Our target was a bacterial protein containing a transposase IS200-like domain. Its binding site combined loops bearing an exposed tryptophan with a helix presenting aromatic and positively charged side chains.

The target sequence: MRSRYKIVKNSNLYFITSTIVGWLPVFTEKIFCDIIVNSLTYCRQKKGLRLFAYVVMDTHIHLLVSSEAVSGIIRDFKSYTAREIIRIAKENQRKRLLKQFEFYKKGHKATSEYQVWQEGFHPQVVAQEDVFRQKVAYIHCNPVRRGLVEDAGHWVYSSAGNYLYGKGCIEIDQIEL

The starting design, a 68-residue minibinder: MPFPFSDREQERIARFMARLPEGSDEDFRELLRLMQEAAEAPPEEQRAKRRAVFRRIRELARKYGLPA

Co-folded model of the target and the binder:
């Protein structure tokens, strides 16, 4: 059984966007997308994160999640994924990407220090079923609106497959509203 | 420190810079320098400094046969 629905009633539901500095299109490569989805799986399995929908766009991610500790989990997720993106960029000698991360870092003294994610954490509380459904639709249709695919289900790095076919790149949670 | 480029402009710049060929490192660094000059410029000069960035992009697009 590839997909398993778990119904979770939760009052700590958030819509979250995280964007790469400079709108750099880091997630056009699978090696970087895999960092994101593997870390989301870890957060689900080990950190108590409930993941109801997600998409990895070329320059940013959208998440629909629940947790009593969402701020700390997302902070750690961003810190870990940034370190992994830098590590892989260094291993693969992506010197131009690293120079751009260096450019977007605040302050001029960090000759070897990088910024990967835009600063800030401004989650949107999702308190109503119709808003939840709107966010799920927004997340899944985003690649279509951006012209990346013709159907939401064709985008591998999103939860659209989980909703449409009962299976996707990673497992997600179901919500009972 | 407010950045003088909109999100849409940043995205356009990023996509262009990703297309620059491996032999263009001096041009790549010069473009970053122009962007830094725009970011550090006083408000009354930012429009001119922003225009310099996009003018250089058009020049590089011609030099390397790229879409601007």
């Amino acid at each position: 059984m590839r997909s398993r629905y778990k119904i979770v009633k939760n009052s700590n539901l958030y819509f979250i966007t995280s964007t790469i500095v400079g709108w750099l299109p880091v997630f056009t490569e699978k090696i970087f997308c895999d960092i994101i989805v593997n870390s989301l799986t870890y957060c689900r399995q080990k950190k108590g994160l409930r993941l109801f929908a997600y998409v990895v766009m070329d320059t940013h991610i959208h998440l629909l999640v629940s947790s009593e500790a969402v701020s700390g989990i997302i902070r750690d997720f961003k810190s870990y994924t940034a370190r992994e993106i830098i590590r892989i960029a260094k291993e693969n000698q992506r010197k131009r990407l690293l120079k751009q991360f260096e450019f977007y870092k605040k302050g001029h003294k960090a000759t070897s220090e990088y910024q990967v994610w835009q600063e800030g954490f401004h989650p949107q509380v999702v308190a109503q079923e119709d808003v939840f459904r709107q966010k799920v639709a927004y997340i899944h249709c985003n690649p279509v609106r951006r012209g990346l695919v013709e159907d939401a289900g064709h985008w591998v790095y999103s939860s659209a497959g989980n909703y449409l076919y009962g299976k996707g790149c990673i497992e997600i949670d179901q919500i009972e509203l | 420190m407010p950045f003088p480029f909109s999100d849409r402009e940043q995205e356009r710049i990023a996509r262009f810079m990703a297309r620059l060929p491996e032999g263009s490192d001096e041009d790549f660094r010069e473009l970053l320098r122009l962007m830094q000059e725009a970011a550090e410029a006083p408000p009354e000069e930012q429009r001119a400094k922003r225009r310099a960035v996009f003018r250089r992009i058009r020049e590089l697009a011609r030099k390397y046969g790229l879409p601007a």

All structures and binding effects here were model predictions, and experiments might show otherwise.

At the start, the binder's first helix lay against target W23 and L24, the following loop held target R96, and the second helix ran along the target helix toward F103.

## Candidate 1: F28L

If I had to sum up the prediction for F28L in two words, they'd be "far worse." Binder F28, on the second helix, had rested against target R96 and Q100. With leucine, the model found no convincing placement for the binder, suggesting that those long side chains needed a broad ring to lie against.

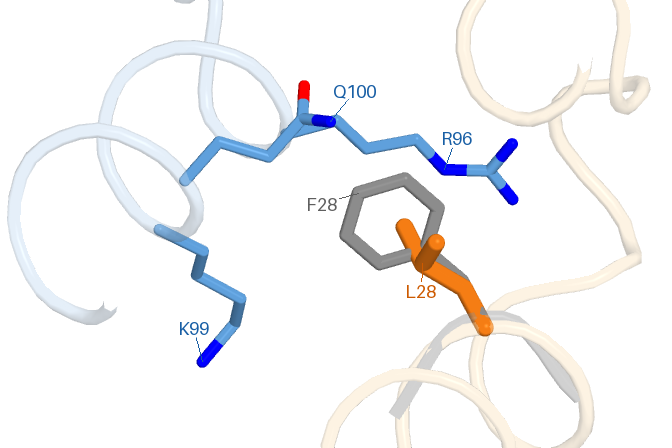
F28L overlaid on the earlier pose, with the old side chain gray, the new one orange, and target R96, K99 and Q100 blue. Each close-up shows one of several predicted models, with close polar atoms joined by dashes; a bond that most other predictions lack is treated as absent in the text.

## Candidate 2: M35I

From what the model said, M35I likely diminished binding greatly. Binder M35, farther along that helix, had touched target F103, and the variant could not be placed reliably. Isoleucine is also hydrophobic, but it branches near the backbone and may have lacked methionine's flexible reach.

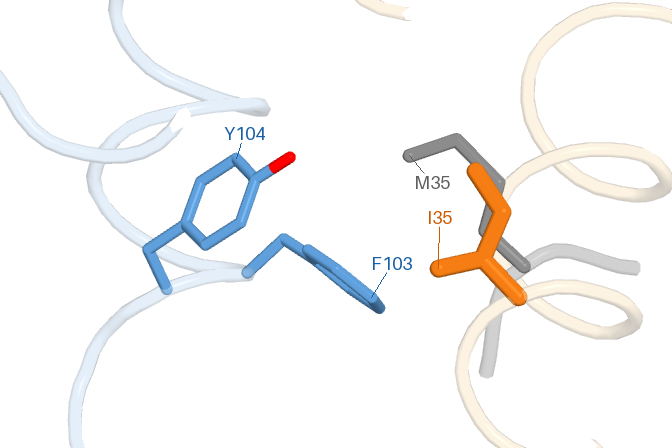
M35I beside target F103 and Y104.

## Candidate 3: A39Y

A39Y may have made the binder more potent than the starting design, by the model's estimate. Alanine on the second helix had made no lasting contact, whereas tyrosine reached target F103, although binder F3 lost its contact with that ring. The new aromatic pairing plausibly outweighed the loss, and this candidate became the current lead.

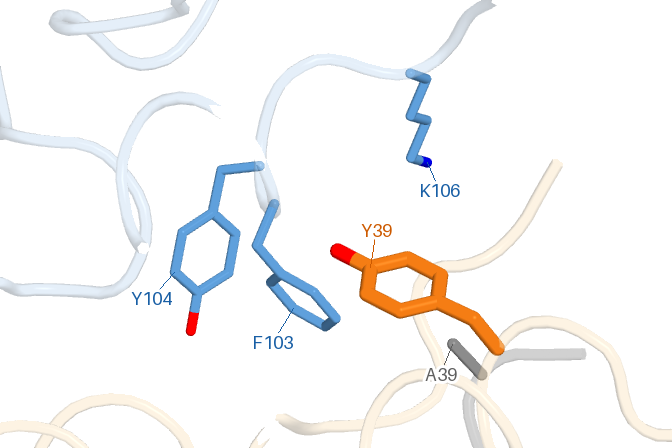
A39Y with target F103, Y104 and K106.

## Candidate 4: R15D

R15D versus the current lead: predicted to be far weaker. Binder R15, on the first helix, had sat near the similarly charged target R146, yet reversing its charge left no dependable pose. That contact didn't explain the result, though the aspartate may have been repelled by target D58 nearby.

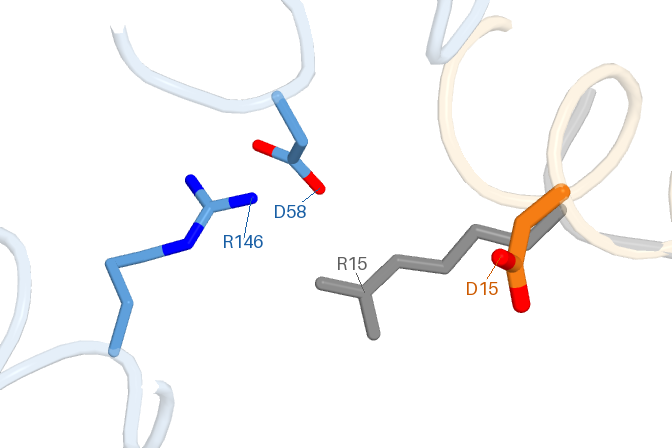
R15D overlaid on the earlier pose, with target D58 and R146.

## Candidate 5: E11D

The computed affinity of E11D came out far behind the current lead. Binder E11, on the first helix, had leaned on target W23 and formed a salt bridge with target R146. Aspartate kept the charge, but the binding arrangement became uncertain. Being one carbon shorter, it probably could not serve both partners.

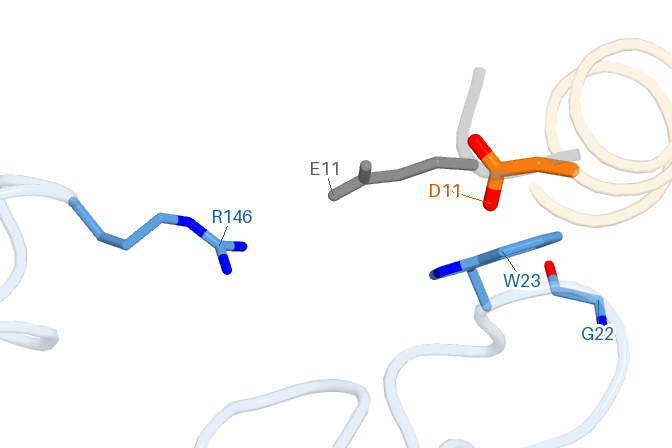
E11D near target G22, W23 and R146.

## Candidate 6: A18Y

In a word, the prediction for A18Y was "better." Alanine on the first helix had only grazed target P25. Tyrosine settled against target P25, V26 and L97 and hydrogen-bonded to target E29, apparently filling an underused hydrophobic patch. It joined A39Y in the current lead.

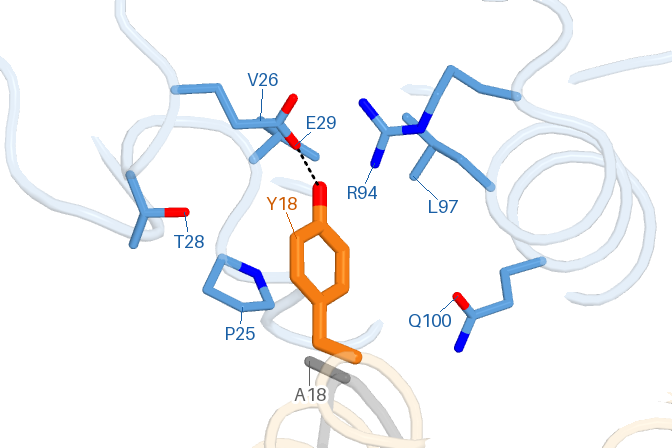
A18Y among target residues including P25, V26, E29 and L97.

## Candidate 7: L32R

According to the model, L32R likely reduced binding sharply. Binder L32, on the second helix, had nestled against target K99 and F103, and arginine produced no trustworthy complex. I suspect it both spoiled the hydrophobic fit and put a positive charge beside the lysine.

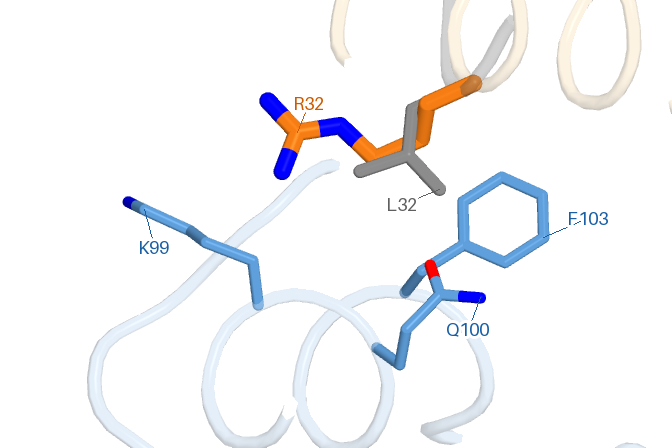
L32R with target K99, Q100 and F103.

## Candidate 8: D7W

D7W may have rendered the binder much less potent than the current lead, the model suggested. Binder D7, on the first helix, had touched and hydrogen-bonded to target W23. Tryptophan instead met target T28, L148 and W155 in a shifted pose, while binder F3 lost target Y104 and binder L32 lost target K99. The new contacts seemed to cost the wider fit.

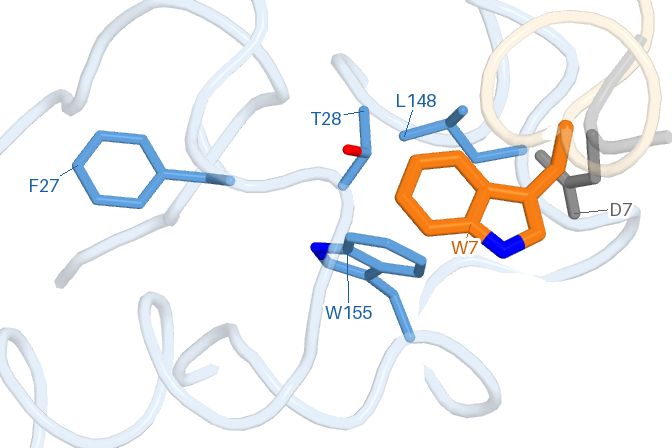
D7W with the old binder overlaid on the new pose, near target F27, T28, L148 and W155.

## Candidate 9: F3D

F3D against the current lead: stronger, as modelled. In that lead, binder F3 in the opening loop lay against both target F103 and Y104, while aspartate made no persistent contact. The contacts didn't explain the gain, though a polar residue may have suited this loop better. F3D was carried forward with both tyrosines.

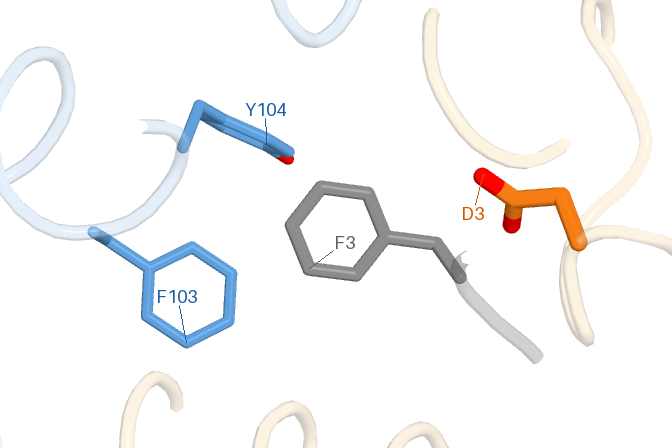
F3D beside target F103 and Y104.

## Candidate 10: L20S

The predicted affinity of L20S fell far behind the current lead. Binder L20, in the loop between the helices, had hydrogen-bonded to target R96 through its backbone. Serine has the same backbone atoms, yet no reliable pose emerged, so the leucine side chain may have held the loop in shape.

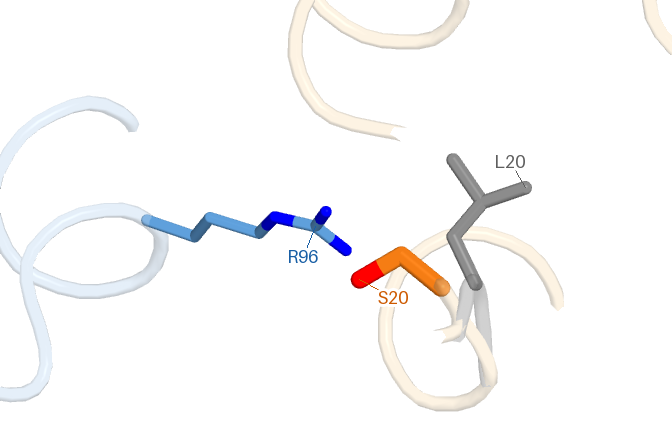
L20S overlaid on the earlier pose, with target R96.

## Candidate 11: Q10R

If I had to sum up Q10R, I'd say it was predicted to be far worse. Both glutamine and arginine at this first-helix position touched target W23, but neighbouring binder D7 lost its hydrogen bond to that tryptophan. The longer, positive side chain may have drawn the aspartate away.

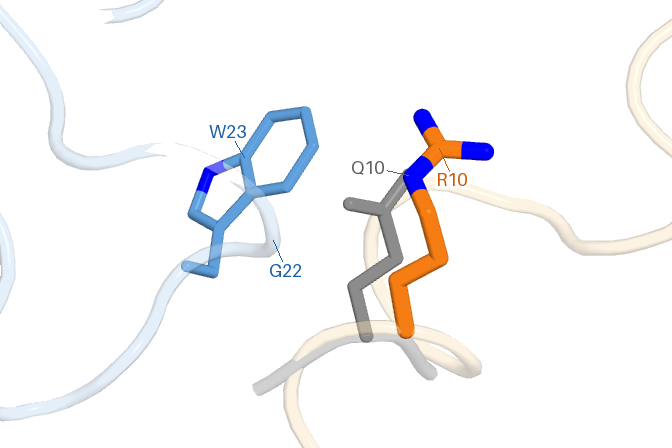
Q10R beside target G22 and W23.

## Candidate 12: S24Y

From what the model said, S24Y likely weakened binding. Binder S24, in the connecting loop, had hydrogen-bonded to target R96. Tyrosine only brushed that arginine, and binder Y18 lost contact with target L97. The ring presumably carried its hydroxyl too far out to replace serine's.

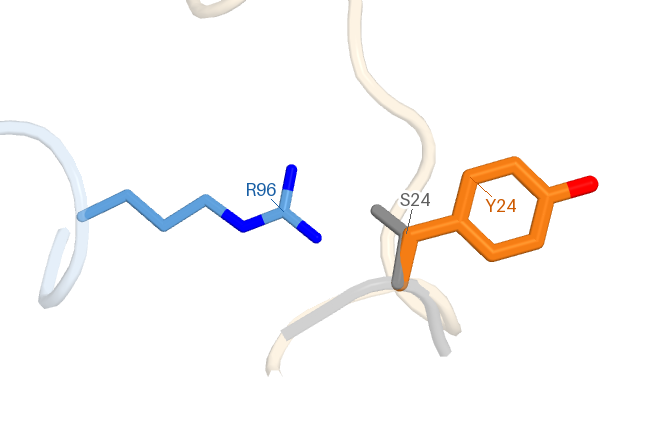
S24Y near target R96.

## Candidate 13: M35Q

M35Q may have left the binder less potent than the current lead, going by the prediction. Glutamine kept methionine's contact with target F103 and added a hydrogen bond to target Y104. That bond perhaps failed to repay the cost of taking a polar amide out of water.

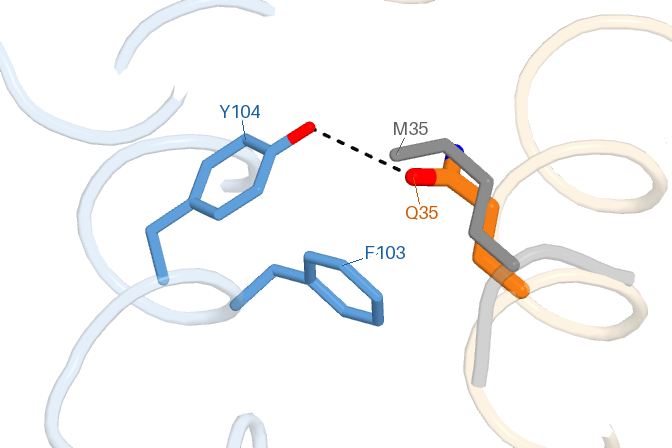
M35Q with target F103 and Y104.

## Candidate 14: P21A

P21A versus the current lead: expected to be far weaker. Binder P21 had made another of the loop's backbone hydrogen bonds to target R96, and with alanine the model could not settle on a placement. Proline's rigidity may have kept that backbone facing the arginine.

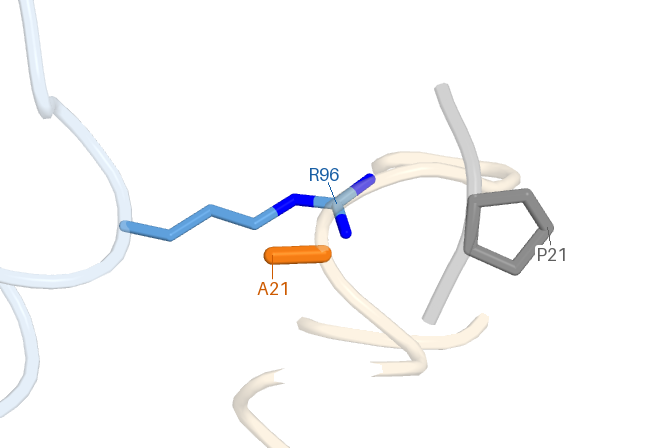
P21A overlaid on the earlier pose, with target R96.

## Candidate 15: S24T

The computed affinity of S24T came out about even with the current lead. Threonine preserved the loop's hydrogen bond to target R96, which suggested that a hydroxyl close to the backbone was enough. The lead kept serine.

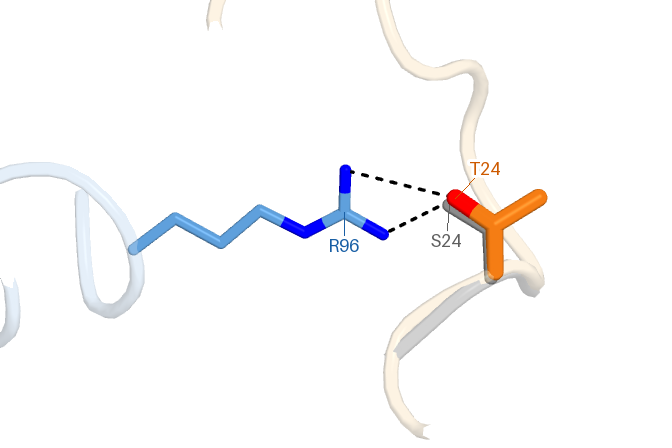
S24T near target R96.

## Candidate 16: Y18F

In a word, the prediction for Y18F was "neutral." Phenylalanine kept contact with target P25 and L97, traded target V26 for L24, and gave up the hydrogen bond to target E29. The ring therefore seemed to matter more than the hydroxyl. Tyrosine stayed in the lead.

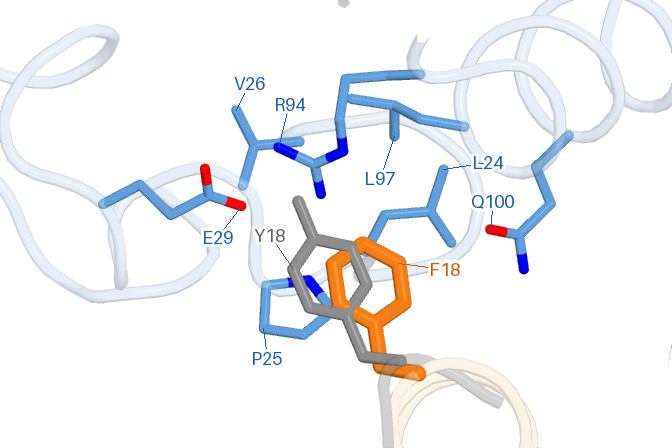
Y18F among target residues including L24, P25, V26, E29 and L97.

## What the predictions favored

The best design overall carried F3D, A18Y and A39Y. It was predicted to bind far better than the start, with a confidently modelled interface.

Its sequence: MPDPFSDREQERIARFMYRLPEGSDEDFRELLRLMQEAYEAPPEEQRAKRRAVFRRIRELARKYGLPA

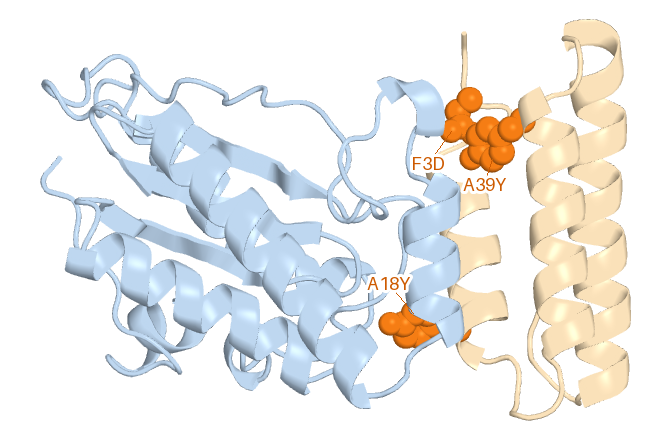
The final complex, with the target pale blue, the binder pale orange, and side chains that differ from the start as orange spheres.

So what did this target want? Along its helix, the predictions favored hydrophobic side chains of the proper shape: an aromatic ring at binder position 28 against target R96, K99 and Q100, and binder L32, M35 and Y39 around target F103. On the binder's first helix, they favored an aromatic ring at position 18, reaching target P25 and L97, and D7, Q10 and E11 around target W23, with the glutamate long enough to reach target R146.

Around target R96, they favored an intact binder loop with L20, P21 and a small hydroxyl side chain at position 24. Binder D25 added a salt bridge there, though it was never varied. At binder position 3, aspartate was preferred to phenylalanine despite making no steady contact.

The changes to avoid in the binder, by these predictions, were bulky rings at 7 or 24, arginine at 10 or 32, aspartate at 15, smaller side chains at 11 or 28, branched or polar replacements at 35, and loss of the loop's leucine or proline.